Client: An aspartate in a target loop, ringed by binder arginines, marks this site on an SMI1/KNR4 family protein from Gammaproteobacteria. The design is an 85-residue minibinder.

The target sequence is: MGFKISRSQALIDVISQFPIAEHPIQEFEDYKRECIEYDDVPAPAIHIQLAHPAHFDTIGRDKLMERPVEARGEELHHVHIWQEGCCWEDEDGLLVQWASTSDSYVVYSYFIDRDKDHHFYVIDYCDDQAHALIEDKQQVAEWTRQAQEFRIQNI

The starting binder is: SRELLRQLVDIMDQFVAQDREARRRGYYIEGDRRAFRRLFDRVEALGREYADYLADPRNRRMFLAWLYLRYRVRRRLERAERALQ

The two are predicted to dock like this:
Amino acid sequence: MGFKISRSQALIDVISQFPIAEHPIQEFEDYKRECIEYDDVPAPAIHIQLAHPAHFDTIGRDKLMERPVEARGEELHHVHIWQEGCCWEDEDGLLVQWASTSDSYVVYSYFIDRDKDHHFYVIDYCDDQAHALIEDKQQVAEWTRQAQEFRIQNI
Amino acid sequence: SRELLRQLVDIMDQFVAQDREARRRGYYIEGDRRAFRRLFDRVEALGREYADYLADPRNRRMFLAWLYLRYRVRRRLERAERALQ
Repeated sequence: MGFKISRSQALIDVISQFPIAEHPIQEFEDYKRECIEYDDVPAPAIHIQLAHPAHFDTIGRDKLMERPVEARGEELHHVHIWQEGCCWEDEDGLLVQWASTSDSYVVYSYFIDRDKDHHFYVIDYCDDQAHALIEDKQQVAEWTRQAQEFRIQNI
Repeated sequence: SRELLRQLVDIMDQFVAQDREARRRGYYIEGDRRAFRRLFDRVEALGREYADYLADPRNRRMFLAWLYLRYRVRRRLERAERALQ
């Protein structure tokens, strides 16, 4: 049983043209490696995220996309990434992970293959206005298609 | 601008190295605070030097990258300052 984290080709191409973009993606991947160590797979349960801040300064709410059914079926998730205008602390300290929200997301999917290996597929990084993207039916369908294609090729 | 991107990557690489060393150690030392301070000052100086470039909507992605780096460095500087005082 193993754990694999893979990046979409589109994301690889973005990084080659704009290397600084790798850093939020790397921090997301390090966050997932920590989640794996704590058996928080594919993501920490909501009650855990309600109880603790994330250990990574740029990582916020990690949420399964419940709709549409096709996205849910591919286990699409989005993770909130800190962006200008976020205030993820108050007078009492850091906000809990579930309260740490933004309009910048990493979109990923999750599945278990036939060898019982766990796969995280990092599909897209939306540096701004990500909430509008998750309401865009065509955009969600495209992420779902990419998740499905990767799962079929690697299951 | 390729020079701005090169400088941001350099700052981020130095920041990550410093932050990982502090995490491995488990506590902050004065050297960490000074290093984070220098990196933050470099980020701020780039913001001033490239202000017109960063304000142009065509360069929004570079602007967002600069803001991201500024935030990461500022947060670690603040934590180091709090821990050492």

How do they fit together?

Consultant: Every structure and binding effect here is inferred by computation, not observed in an experiment. The binder's first and third helices cover a hydrophobic patch formed by target Phe18, Pro19 and Ile20. The third helix also runs past that aspartate, Asp57, and other acidic target residues. Each edit is compared with the parent sequence, meaning the best design so far.

Client: The first trial is Tyr71Phe, in the third helix. Binder Tyr71 lies against target Asp57, Thr58 and Trp82, and hydrogen bonds to the Asp57 backbone.

Consultant: It scores far below the parent sequence and is dropped. The prediction cannot place the binder reliably, so there are no new contacts to describe. Phenylalanine lacks only the hydroxyl, which suggests that the hydrogen bond helps seat this ring.

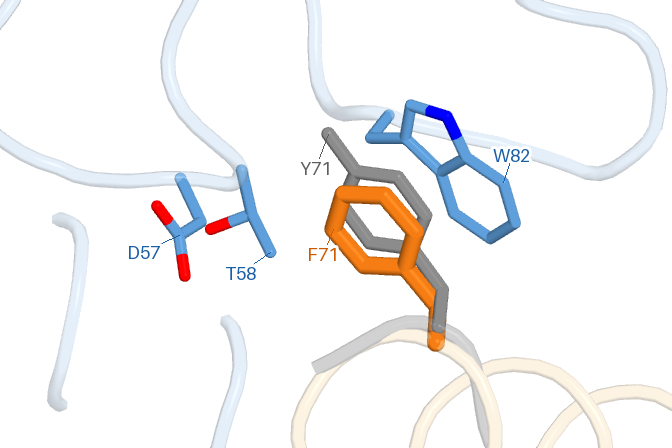
Binder edit Tyr71Phe, with the old side chain in gray, the new one in orange, and target Asp57, Thr58 and Trp82 in blue. Dashes in these pictures mark polar contacts in a single prediction; the text follows the consensus of the predictions, so the two can differ.

Client: What about Phe63Ser? Binder Phe63, also in the third helix, has no consistent contact with the target.

Consultant: The edit is predicted to be helpful and joins the parent sequence. Serine makes no lasting contact either, so the interface does not explain the gain.

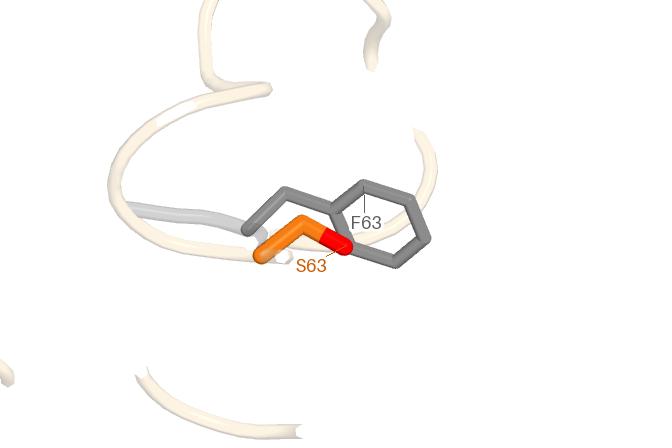
Binder edit Phe63Ser, with no target residue near enough to draw.

Client: Next is Arg61Pro. Binder Arg61 rests against target Phe18.

Consultant: The modelled interaction gets weaker, so arginine stays. Proline does not engage the target, and binder Leu5, Val9 and Met12 lose contacts with the hydrophobic patch. Proline may distort the third helix and shift how the first one sits.

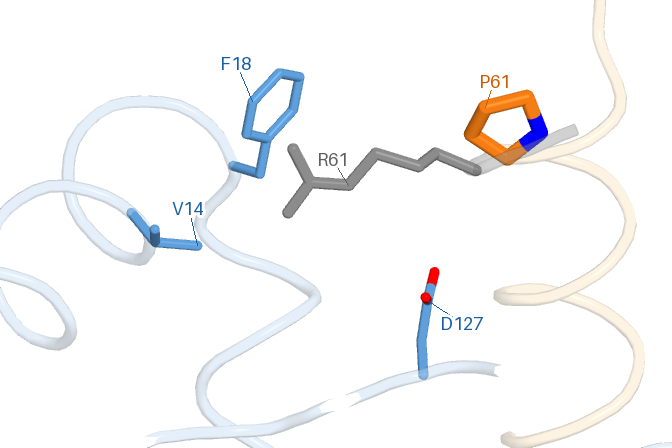
Binder edit Arg61Pro, with target Val14, Phe18 and Asp127.

Client: In the first helix, binder Val9 touches target Pro19 and Ile20. How does Val9Asn fare?

Consultant: It comes out far behind in the prediction and is discarded. No dependable bound arrangement emerges. A polar amide is probably costly to bury against these nonpolar side chains, which offer it no hydrogen bonds.

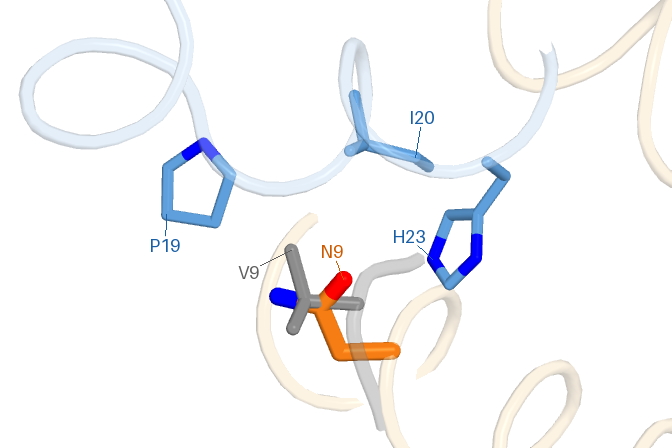
Binder edit Val9Asn, with target Pro19, Ile20 and His23.

Client: And Leu5Gln, a turn away? Binder Leu5 sits against target Phe18 and Ile20.

Consultant: This variant outperforms the parent sequence in silico and replaces it. Gln5 contacts target Phe18, Pro19 and Ile20, and hydrogen bonds to the Ile20 backbone. Glutamine seems long enough to preserve the packing while its amide finds a partner.

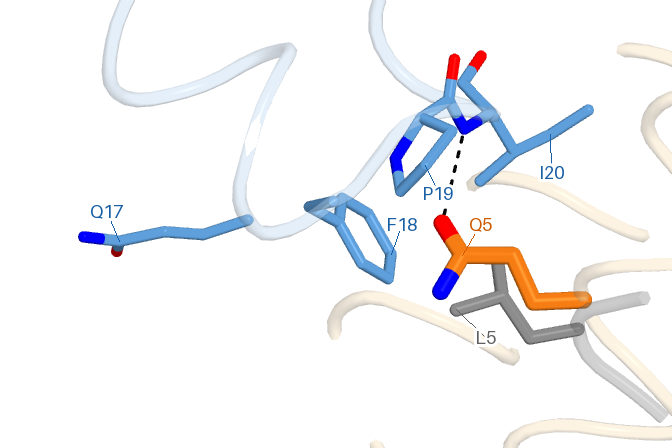
Binder edit Leu5Gln, with target Gln17, Phe18, Pro19 and Ile20.

Client: Arg75Glu reverses a charge in the third helix. Binder Arg75 leans on target Asp57 and forms a salt bridge with Glu89.

Consultant: The reversal is predicted to be harmful and is not kept. Glu75 puts a negative charge beside target Asp57, while binder Tyr68 and Tyr71 lose contacts with that loop. Repulsion probably loosens the area, despite a new contact between binder Leu64 and target Asp128.

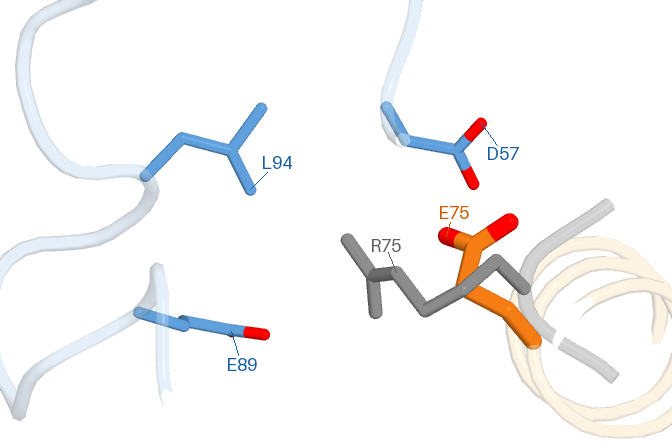
Binder edit Arg75Glu, with target Asp57, Glu89 and Leu94.

Client: Binder Met62, in the same helix, only grazes target Ile20. What does Met62Phe do?

Consultant: It scores about level with the parent sequence, so methionine remains. Phe62 reaches target Phe18 and salt bridges appear elsewhere, but binder Gln5 loses its packing against target Ile20. The changes may offset one another.

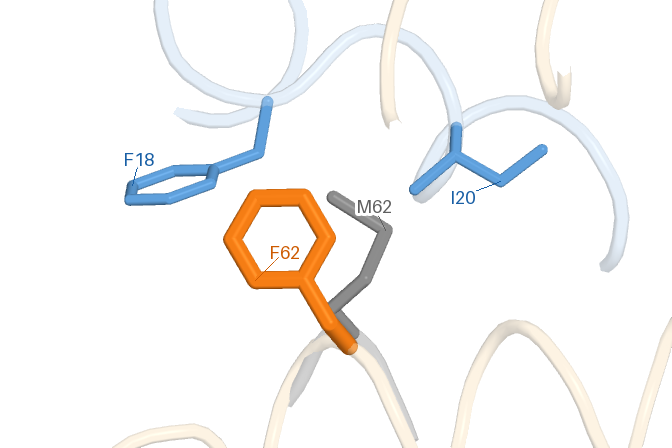
Binder edit Met62Phe, with target Phe18 and Ile20.

Client: How about Leu69Val? Binder Leu69, further along that helix, just brushes target His23.

Consultant: The modelled interaction gets stronger, and the edit is carried forward. Val69 settles against target Ile20, and binder Asp13 gains a hydrogen bond to target His23, though binder Leu64 and Tyr68 give up some contact. The smaller side chain may let the helices fit the patch better.

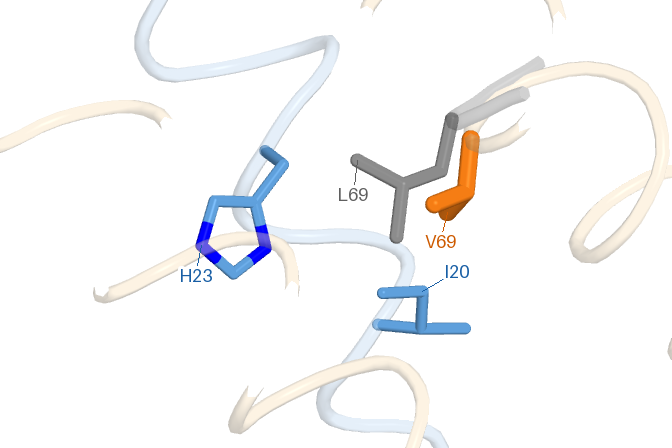
Binder edit Leu69Val, with target Ile20 and His23.

Client: Its neighbor, binder Tyr68, lies on target Pro24 and Thr58. What happens with Tyr68Ile?

Consultant: It underperforms in silico, so tyrosine is retained. Ile68 touches target Trp82 instead, binder Tyr71 loses target Thr58, and binder Arg20 and Arg75 lose salt bridges. A short, branched side chain probably cannot span the surface that the ring covers.

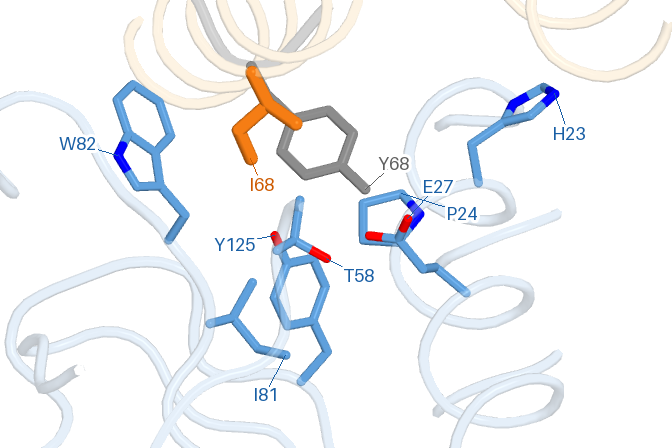
Binder edit Tyr68Ile, with nearby target residues including Pro24, Thr58 and Trp82.

Client: Back in the first helix, binder Met12 contacts target Ile20 and His23. What of Met12Ser?

Consultant: That scores below the parent sequence and is set aside. Ser12 keeps target His23 but not Ile20, and binder Gln5 loses target Pro19. Binder Tyr68 gains contacts, but these apparently do not make up for the missing hydrophobic reach.

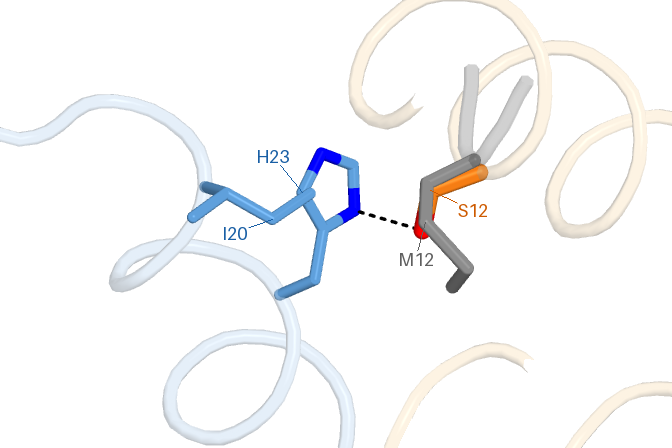
Binder edit Met12Ser, with target Ile20 and His23.

Client: The next trial is Leu67Tyr. Binder Leu67, in the third helix, rests on target Glu84.

Consultant: Tyrosine comes out ahead in the prediction and enters the parent sequence. It still touches target Glu84, and binder Arg61 gains packing against target Asp127. A broad ring with a polar tip may suit this acidic loop better than leucine does.

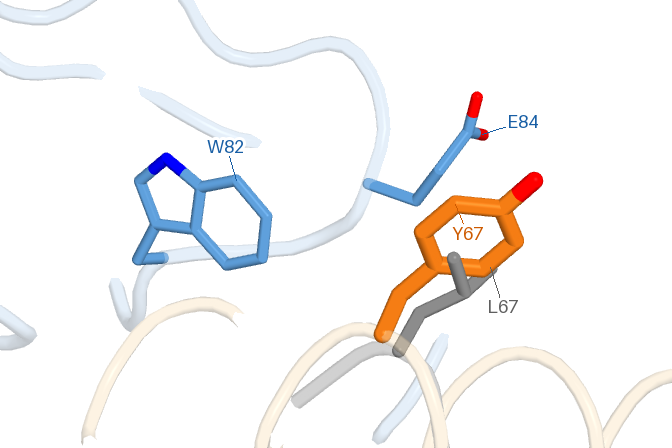
Binder edit Leu67Tyr, with target Trp82 and Glu84.

Client: Binder Arg76 forms a salt bridge with target Asp57. How does Arg76Lys compare?

Consultant: It is predicted to be harmless but no improvement, so arginine stays. Lys76 hardly reaches target Asp57. That salt bridge may be dispensable because other binder arginines engage the same aspartate.

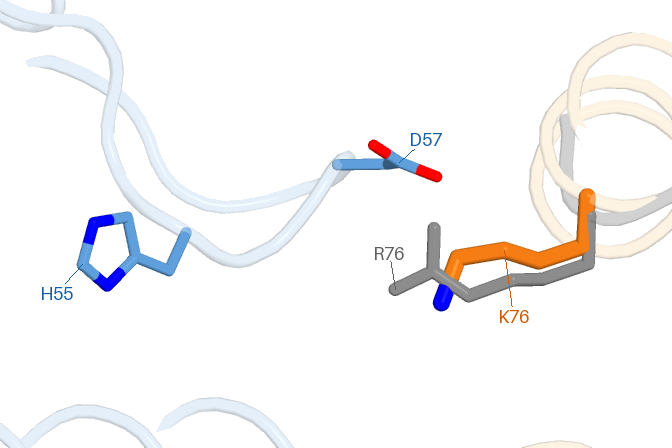
Binder edit Arg76Lys, with target His55 and Asp57.

Client: What about Tyr71Leu? Binder Tyr71 still touches target Asp57, Thr58 and Trp82, with its hydrogen bond to the Asp57 backbone.

Consultant: The modelled interaction gets weaker, and the edit is rejected. Leu71 keeps only target Trp82, and binder Arg75 loses its salt bridge to target Asp57. Both replacements at this position lack the hydroxyl, which supports a role for the hydrogen bond. The contacts do not explain why phenylalanine, in an earlier parent sequence, costs more.

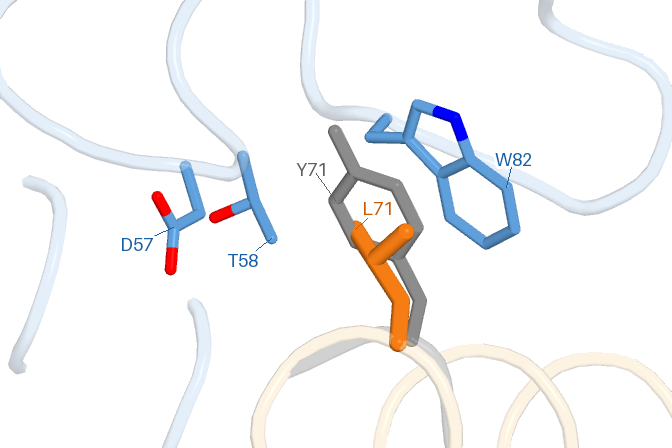
Binder edit Tyr71Leu, with target Asp57, Thr58 and Trp82.

Client: Binder Arg23, in the first helix, makes glancing contact with target Phe56. And Arg23Met?

Consultant: The prediction is essentially unchanged, and the parent sequence stands. Met23 finds no regular partner, so this position seems peripheral.

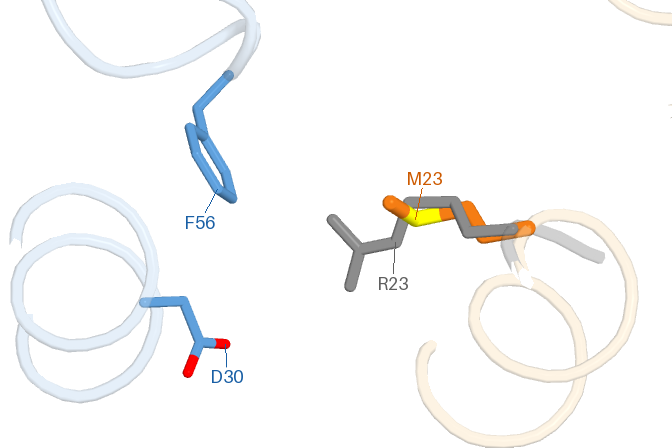
Binder edit Arg23Met, with target Asp30 and Phe56.

Client: In the same helix, binder Leu8 presses against target Ile20. How does Leu8Thr do?

Consultant: It comes out behind in the prediction, so leucine remains. Thr8 still touches target Ile20, but binder Gln5 loses its packing and hydrogen bond there, and binder Val9 loses target Pro19. Threonine is smaller and less favorable in helices, so it may unsettle its neighbors.

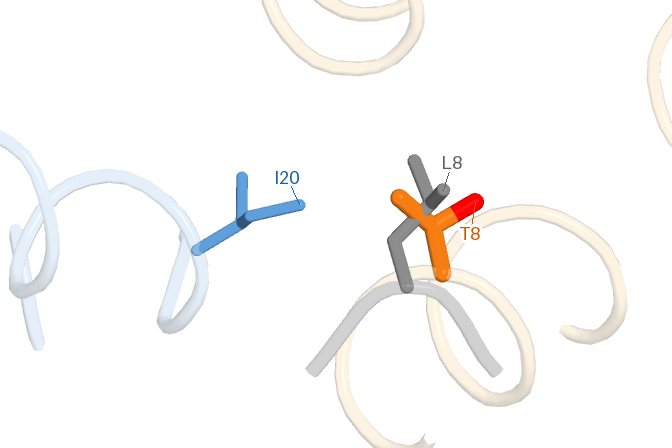
Binder edit Leu8Thr, with target Ile20.

Client: Gln5Leu restores the starting residue. Binder Gln5 now touches target Phe18 and Ile20 and hydrogen bonds to the Ile20 backbone.

Consultant: The two perform about equally in silico, and glutamine is kept. Leu5 touches the same target residues without the hydrogen bond, while binder Leu8 and Arg61 lose some packing. Glutamine's earlier advantage may depend on the surrounding sequence, and its hydrogen bond does not appear essential.

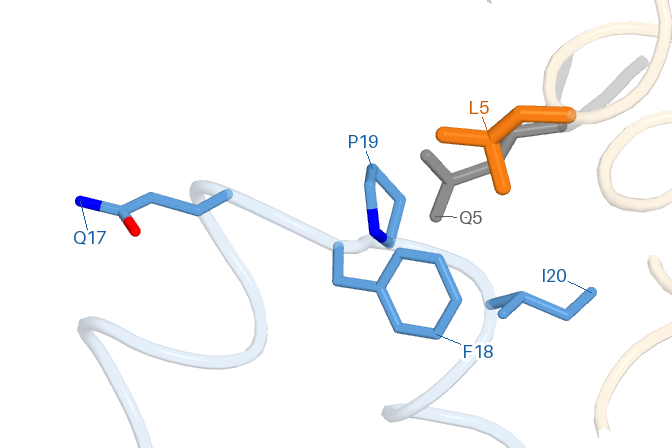
Binder edit Gln5Leu, with target Gln17, Phe18, Pro19 and Ile20.

Client: Which design is best overall?

Consultant: The one carrying Leu5Gln+Phe63Ser+Leu67Tyr+Leu69Val. It scores far above the start, and its interface is predicted with confidence.

Its sequence is: SRELQRQLVDIMDQFVAQDREARRRGYYIEGDRRAFRRLFDRVEALGREYADYLADPRNRRMSLAWYYVRYRVRRRLERAERALQ

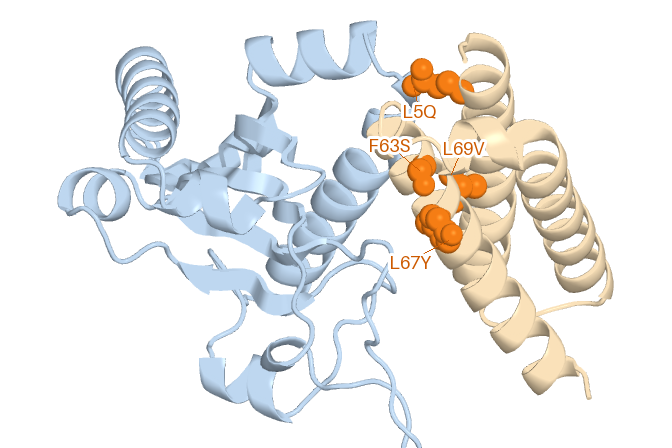
The final complex, with the target in pale blue, the binder in pale orange, and side chains that differ from the start as orange spheres.

Client: So what does this target want from a binder?

Consultant: The predictions favor nonpolar cover around target Ile20, supplied by binder Leu8, Val9, Met12 and a compact Val69. Binder position 5 accepts glutamine or leucine, and position 62 methionine or phenylalanine. Along the third helix, they favor tyrosine at 71 for the target Asp57 backbone, at 68 for target Pro24 and Thr58, and at 67 beside target Glu84. Serine is preferred to phenylalanine at binder position 63, for no evident interface reason.

They also favor positive charge facing the acidic surface, notably binder Arg75 near target Asp57 and Glu89, while binder positions 23 and 76 appear more tolerant. They argue against small or polar residues at binder positions 8, 9 and 12, proline at 61, negative charge at 75, and giving up the tyrosine at 68 or 71.